# Nanobody replacements against a Luteimicrobium CdiI immunity protein

The target was the CdiI immunity protein domain-containing protein from Luteimicrobium.

Target sequence: METLLYLAETYFHQDWDLNAPTPVGVLEEFSRSETAETVASLRSDVEAILAGDLTEDQLRNLWLRQGRSDWDPTRHGWATFRDWFDSILRALP

Starting nanobody, numbered sequentially along the chain: QVQLVESGGGLVQAGDSLRLSCAASGRLSRFNVIGWFRQALGKEREFVAVIKLFNGNAYYTDSVKGRFTISRDNAKNTVYLQMNSLKPEDTAVYYCARVRGPSRDLITRPSLADYWGQGTQVTVSS

Predicted structure:
Amino acid sequence: METLLYLAETYFHQDWDLNAPTPVGVLEEFSRSETAETVASLRSDVEAILAGDLTEDQLRNLWLRQGRSDWDPTRHGWATFRDWFDSILRALP
Amino acid sequence: QVQLVESGGGLVQAGDSLRLSCAASGRLSRFNVIGWFRQALGKEREFVAVIKLFNGNAYYTDSVKGRFTISRDNAKNTVYLQMNSLKPEDTAVYYCARVRGPSRDLITRPSLADYWGQGTQVTVSS
């Protein structure tokens, strides 16, 4: 989960939109700015999350508390955190 | 609430080596990006090198590539800049800074760093 926490803290902070004008654009910037190994690690982390049975409260805690993100996807057009994690996977090459 | 304190500057001759240290304290995250910037007399502050603490990946401005090496010791919350084959044009005040976010557009911009050290003078005589 280290790479997911890295993404949450460092790309999705209070000034996330300095990276790109949209959250999906920020995910694309991650793929451009990070090594192929780090991008593959993020894909693996998200795949493991989506395969599991974590509740929405656990997914929220993972992103906002453990990942220390200042950006809540459920206030920016995603119905659930699971929908957000699915969007992360779809945005990765 | 991050404090950065540089040390290791001094007067050296062209061709010499010098190692700068940046001690970080406060709420430093293992995911932070720390960099070195420099400002020569009468010039703007410019990017030198940055390191991602998470994985050790480093980036350098072209003029120092092959001569300078940035490294970190996460146990000591310290970042180093090893400067080899120093030239008079490397003379500057060297600043340690925390850079907002690891994306390539942000990592090299002094205006987007959010915490700065006080600076340490490096003077290279010919």

All structures and binding effects described here were computed, not measured.

## p.Phe31Arg, p.Ser103Thr, p.Arg104Ile and p.Leu106Gln

This design came out behind the starting nanobody in the prediction and was dropped. In CDR1, Phe31 had packed against target Leu5, Tyr6, Glu9 and Thr10. Arginine added a salt bridge to Glu9 and a hydrogen bond to the target's Gln66 backbone, but lost Thr10, and binder Ser29 let go of Glu9.

In CDR3, Thr103 lost serine's hydrogen bond to target Asn19, Ile104 lost a backbone bond to target Ser33, and Gln106 traded packing on target Leu18 for a bond to His13. The new polar contacts apparently did not cover the losses.

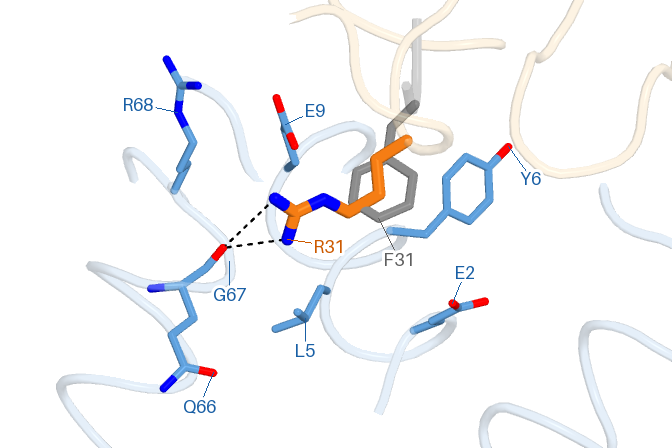
Binder p.Phe31Arg (old side chain gray, new orange) with target residues in blue, including Leu5, Tyr6, Glu9 and Gln66. These views use one predicted model apiece and draw its polar contacts as dashes; a bond that most other predictions lack is treated as absent in the text.

## p.Ser29Asn, p.Arg30Asn, p.Asn55Glu and p.Arg100Asp

These replacements were computed to be strongly unfavorable, with no reliable pose. Ser29 had hydrogen-bonded to target Glu9, while Arg30 and CDR3's Arg100 had formed salt bridges with target Glu2 and Asp15. Asn55 in CDR2 had only grazed target Glu34 and Thr38. Removing two positive charges and adding two negative ones probably suited this acidic surface poorly.

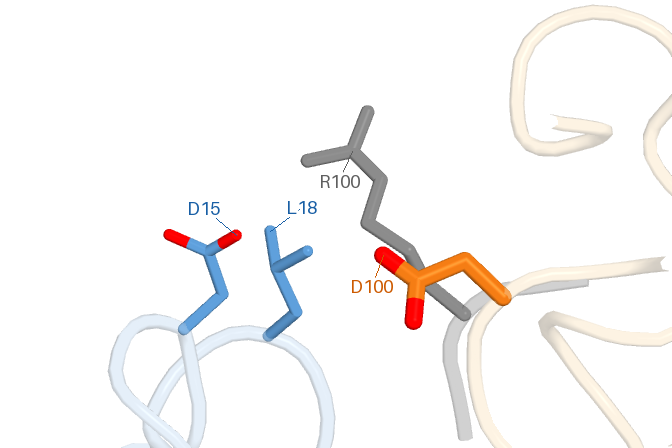
Binder p.Arg100Asp with target Asp15 and Leu18.

## p.Ser29Leu, p.Phe31Leu, p.Val33Asn and p.Leu53Gly

The prediction put this design far behind the current lead, still the starting nanobody, and could not place it confidently. Leucine could not reproduce Ser29's hydrogen bond to target Glu9, and at 31 it offered less flat surface than phenylalanine. Binder Val33 and Leu53 had no stable target contacts, though replacing them may have disturbed CDR1 and CDR2.

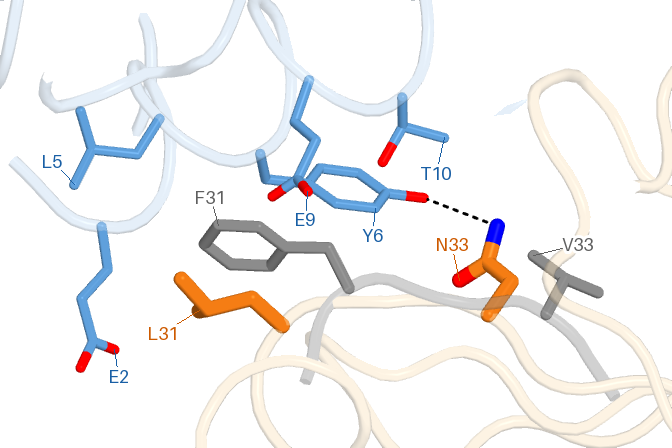
Binder p.Phe31Leu and p.Val33Asn with target Leu5, Tyr6, Glu9 and Thr10.

## p.Ser29Ile, p.Phe31Leu, p.Pro102Val and p.Arg104Glu

This combination also came out far behind in the prediction, without a trustworthy pose. Besides removing the CDR1 hydroxyl and aromatic ring, it replaced CDR3's Pro102, which had nestled against target Tyr6, Thr10 and Tyr11. Valine may have left the loop less constrained, and Glu104 brought negative charge to an already acidic region around target Ser33.

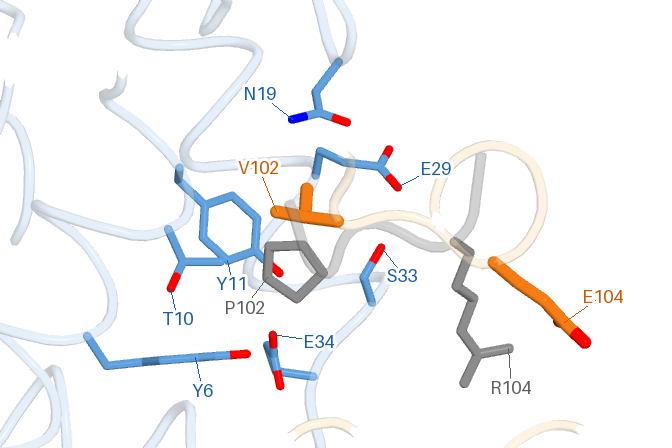
Binder p.Pro102Val and p.Arg104Glu with target Tyr6, Thr10, Tyr11 and Ser33.

## p.Ser29Leu, p.Arg30Lys, p.Gly101Leu and p.Pro102Phe

The set was computed to be unfavorable. Lys30 preserved the salt bridge to target Glu2, but Leu29 lost the bond to Glu9. In CDR3, Leu101 packed on target His13 and Leu18, more than glycine had managed, while Phe102 kept target Thr10 and Tyr11 but lost Tyr6. Binder Lys52 also lost its bond to the target's Ser33 backbone. Extra hydrophobic bulk seemed a poor trade for those interactions.

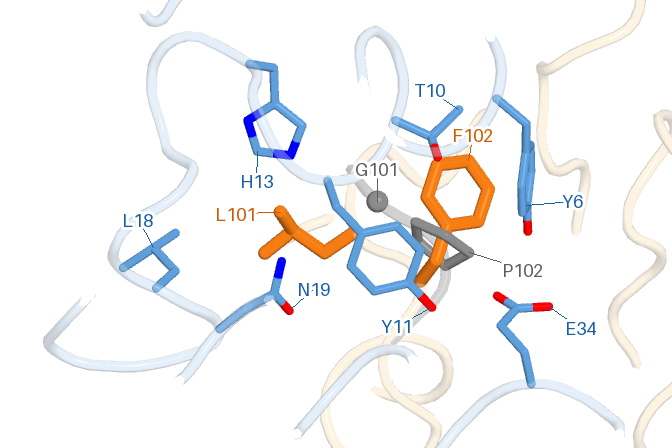
Binder p.Pro102Phe and p.Gly101Leu with target Thr10, Tyr11, His13 and Leu18.

## p.Phe31Met, p.Phe54His, p.Arg104Phe and p.Leu106Ile

Here the prediction left the design far behind and its placement uncertain. Phe31 and CDR2's Phe54 had both rested on the target's first helix, sharing Tyr6. Flexible methionine and more polar histidine may have covered it less well. The CDR3 replacements altered residues that had touched target Ser33 and Leu18, so the cause could not be narrowed down.

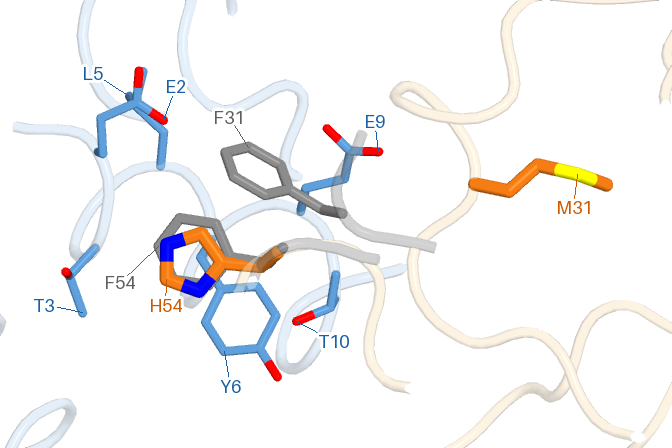
Binder p.Phe31Met and p.Phe54His, laid onto the earlier design's pose, with target Glu2, Leu5, Tyr6 and Glu9.

## p.Ser29Leu, p.Phe31Leu, p.Arg104Pro and p.Asp105Glu

These replacements were computed to be strongly unfavorable, and no dependable complex emerged. CDR1 again lost its hydroxyl and ring. Proline, which has no backbone NH, may have disrupted the way position 104 bonded to target Ser33, while Glu105 kept a negative charge near target Glu29.

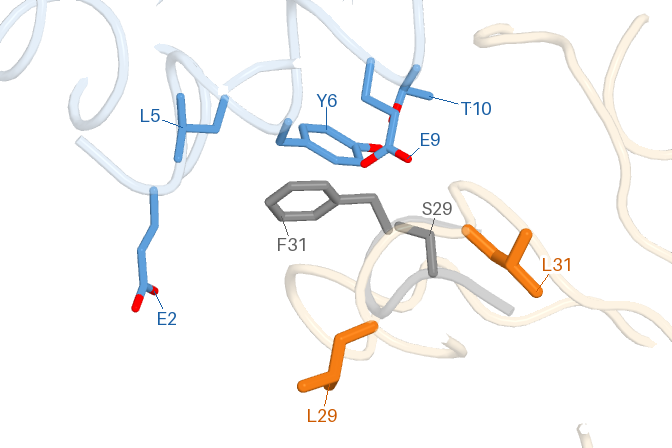
Binder p.Phe31Leu and p.Ser29Leu with target Leu5, Tyr6, Glu9 and Thr10.

## p.Ser103Met and p.Arg104Ser

This CDR3 pair came out ahead in the prediction and became the current lead. Neither new residue held a steady contact, so the bonds to target Asn19 and Ser33 disappeared.

Instead, the pose shifted. The backbones of binder Phe31 and Arg100 gained hydrogen bonds to target Thr10 and His13, and Lys52 packed on target Glu34, although Phe31 and Pro102 lost some helix packing. Any benefit was probably indirect and could not be assigned to either replacement.

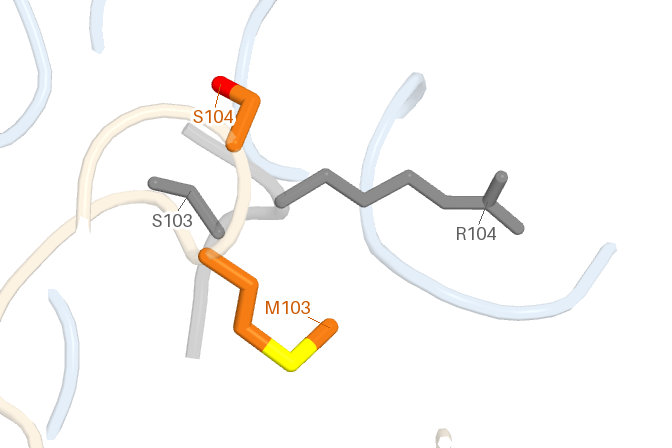
Binder p.Ser103Met and p.Arg104Ser, with the old binder laid onto the new pose and no target residue close enough to draw.

## p.Lys52Arg, p.Asn57Gln, p.Met103Ser and p.Leu112Ala

Computed to be favorable, this design took over as the current lead. In CDR2, Arg52 kept lysine's contacts with target Ser33 and Glu34 and added a hydrogen bond to Tyr6, plausibly because its guanidinium group could serve several partners. Gln57, like the asparagine before it, only brushed the target.

The restored Ser103 bonded to target Asn19 through both side chain and backbone. Binder Ser104 gained a backbone bond to target Ser33, and Pro102 packed on Thr10 and Tyr11. These gains apparently outweighed losses that included Leu112's packing on target Leu18.

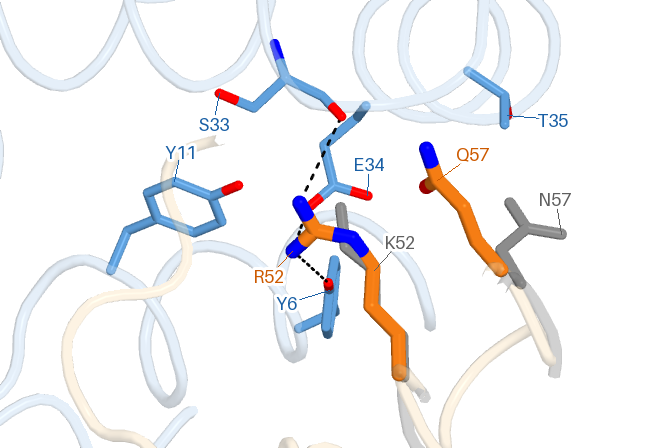
Binder p.Lys52Arg and p.Asn57Gln with target Tyr6, Ser33, Glu34 and Thr35.

## p.Ala58Thr, p.Asp105Lys, p.Leu106Met and p.Thr108Gly

The prediction placed this design ahead, and all four replacements were carried forward as the current lead. Asp105 had sat close to the like-charged target Glu29, whereas lysine packed against it and formed a salt bridge. Turning repulsion into attraction was the likeliest explanation, though it was not tested alone. Met106 touched target Leu18 and Asn19 more lightly than leucine had, and binder positions 58 and 108 made no lasting contact before or after.

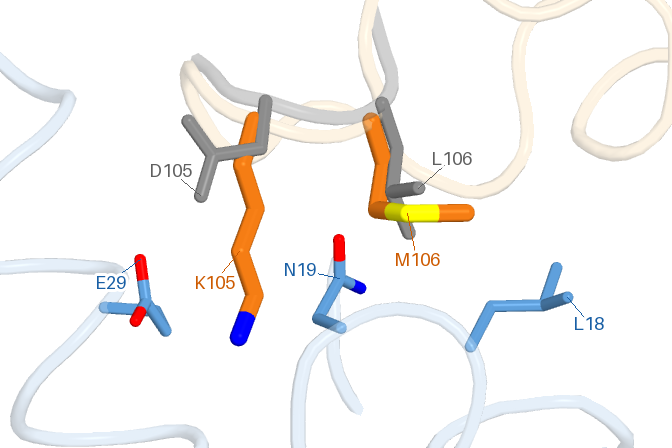
Binder p.Leu106Met and p.Asp105Lys with target Leu18, Asn19 and Glu29.

## p.Arg30Val, p.Arg52Lys, p.Arg100Lys and p.Pro102Glu

Together these came out far behind the current lead in the prediction. Val30 lost the salt bridge to target Glu2. Lys52 kept its bridge to target Glu34 but not the bond to Tyr6. Lys100 barely reached target His13, and Glu102 gave up proline's packing on target Thr10 and Tyr11. With all three loops loosened, retaining positive charge at 52 and 100 was apparently not enough.

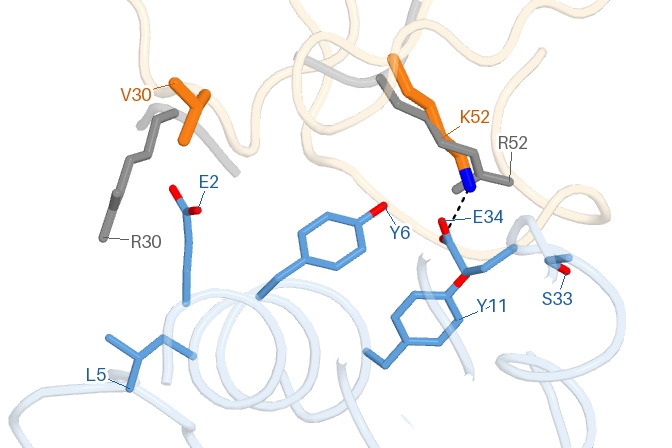
Binder p.Arg52Lys and p.Arg30Val with target Glu2, Tyr6, Ser33 and Glu34.

## p.Phe31Trp and p.Phe54Arg

The pair was computed to be strongly unfavorable and yielded no credible pose. Phe31 had covered target Leu5, Tyr6 and Glu9, and Phe54 had covered target Glu2, Thr3 and Tyr6. Tryptophan may have fitted poorly, or arginine may have been a poor substitute for a nonpolar ring despite the nearby glutamate.

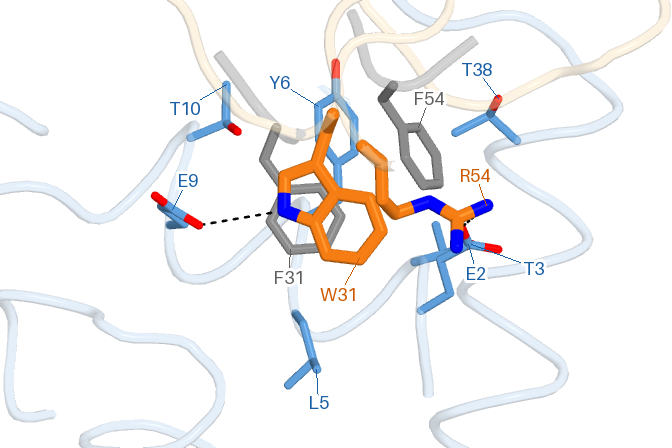
Binder p.Phe31Trp and p.Phe54Arg with target Glu2, Thr3, Leu5, Tyr6 and Glu9.

## p.Phe54Tyr and p.Ser103Asn

Although both replacements were conservative, the design fell far behind in the prediction and lacked a reliable pose. Tyrosine added a hydroxyl to the ring lying on the target's first helix, and asparagine replaced the serine fitted against target Asn19 and Glu29. Either could have upset the local geometry.

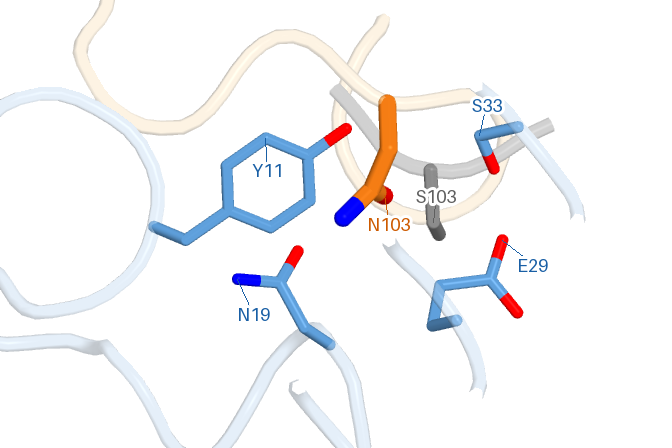
Binder p.Ser103Asn with target Tyr11, Asn19, Glu29 and Ser33.

## p.Asn32Pro, p.Arg100Gln, p.Pro102Glu and p.Lys105Tyr

This design was computed to be strongly unfavorable. Gln100 preserved the contacts with target His13, and Glu102 kept its packing while adding bonds to target His13 and Asn19. However, Tyr105 lost the salt bridge to target Glu29. Pro32 lost asparagine's faint contact with target Glu9 and may have distorted CDR1, where binder Ser29, Arg30 and Phe31 all shed interactions.

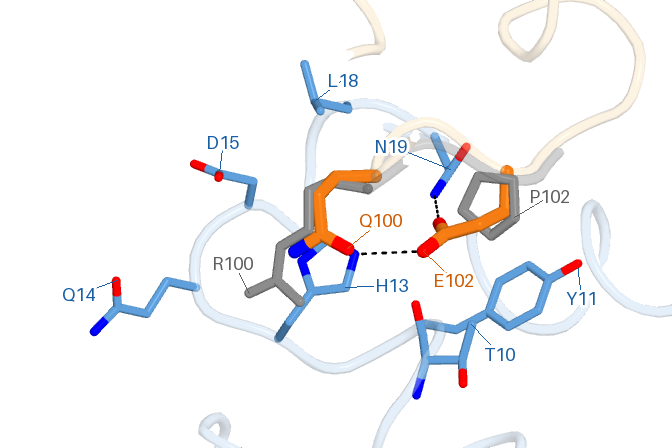
Binder p.Pro102Glu and p.Arg100Gln with target Thr10, Tyr11, His13 and Asn19.

## p.Ser103Asp and p.Ala112Leu

In the prediction, this pair came out far behind. Asp103 lost serine's bonds to target Asn19 and put a negative charge beside target Glu29, while binder Lys105 lost its salt bridge to that same glutamate. Leu112 regained packing on target Leu18, but that seemed small compensation for the repulsion.

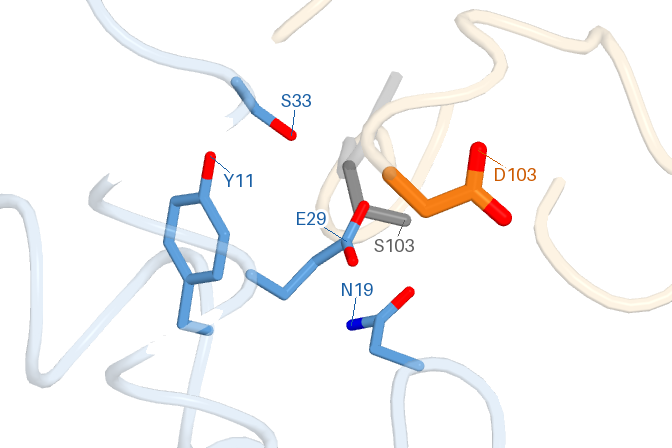
Binder p.Ser103Asp with target Tyr11, Asn19, Glu29 and Ser33.

## p.Phe31Leu, p.Arg52Ile, p.Gly101Thr and p.Pro102Gly

The computed effect was strongly unfavorable. Leu31 made no steady contact, and CDR1 lost its links from Ser29 and Arg30 to target Glu9 and Glu2. Ile52 packed on target Tyr6 but could not form the salt bridge to Glu34. Thr101 bonded to target Asn19, and Gly102 exchanged packing for a backbone bond to target Tyr11. These additions apparently could not replace the lost anchors.

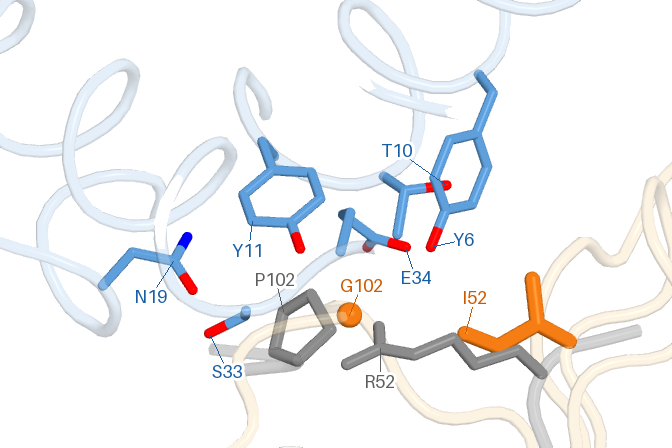
Binder p.Pro102Gly and p.Arg52Ile with target Tyr6, Thr10, Tyr11 and Glu34.

## p.Asn32His, p.Val33His, p.Gly101Leu and p.Pro102Thr

This design came out far behind the current lead in the prediction. Binder His32 still only grazed target Glu9, binder His33 gained packing on target Tyr6, and Leu101 packed on target Leu18. Thr102 kept contact with target Tyr11 and bonded to the Thr10 backbone. Binder Arg100 regained its salt bridge to target Asp15, but it and Phe31 lost their backbone bonds to target His13 and Thr10. That suggested less favorable seating, though the contacts did not fully explain so large a drop.

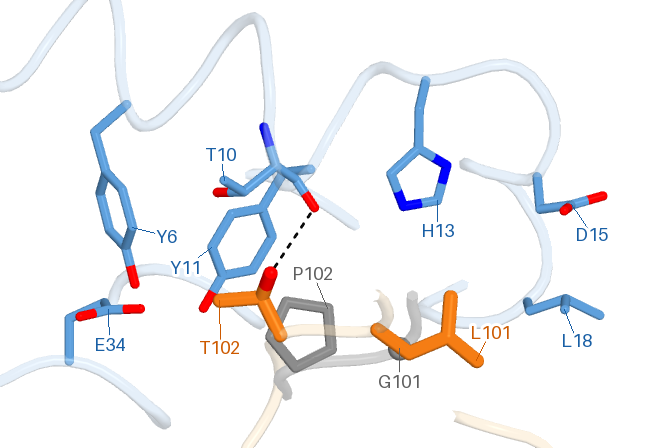
Binder p.Pro102Thr and p.Gly101Leu with target Thr10, Tyr11, His13 and Leu18.

## The resulting nanobody

The best design carried p.Lys52Arg, p.Asn57Gln, p.Ala58Thr, p.Arg104Ser, p.Asp105Lys, p.Leu106Met, p.Thr108Gly and p.Leu112Ala. It came out far ahead of the start in the prediction, with a confidently modelled interface.

Final sequence: QVQLVESGGGLVQAGDSLRLSCAASGRLSRFNVIGWFRQALGKEREFVAVIRLFNGQTYYTDSVKGRFTISRDNAKNTVYLQMNSLKPEDTAVYYCARVRGPSSKMIGRPSAADYWGQGTQVTVSS

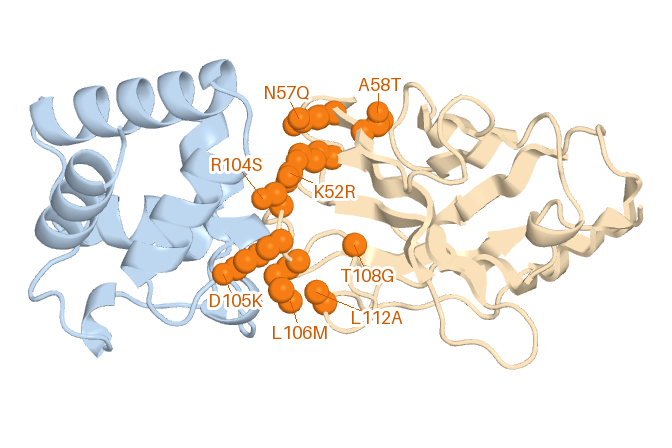
The whole final complex, with the target pale blue, the binder pale orange and side chains that differ from the start as orange spheres.

## What the predictions favored

Because replacements always came in groups, these preferences remained inferences. On the target's first helix, the predictions favored phenylalanine at binder positions 31 and 54 around Tyr6, with Ser29 hydrogen-bonding to Glu9. They favored positive side chains facing target glutamates: Arg30 at Glu2, Arg52 at Glu34 and Lys105 at Glu29.

In CDR3, they favored Arg100 against target His13, glycine at 101, and compact Pro102 against target Thr10 and Tyr11. Small serines at 103 and 104 suited target Asn19 and Ser33, although one improved design managed without those bonds.

The changes to avoid were adding negative charge near target Glu29, replacing either phenylalanine or Pro102, and gaining packing on target Leu18 at the expense of established hydrogen bonds and salt bridges.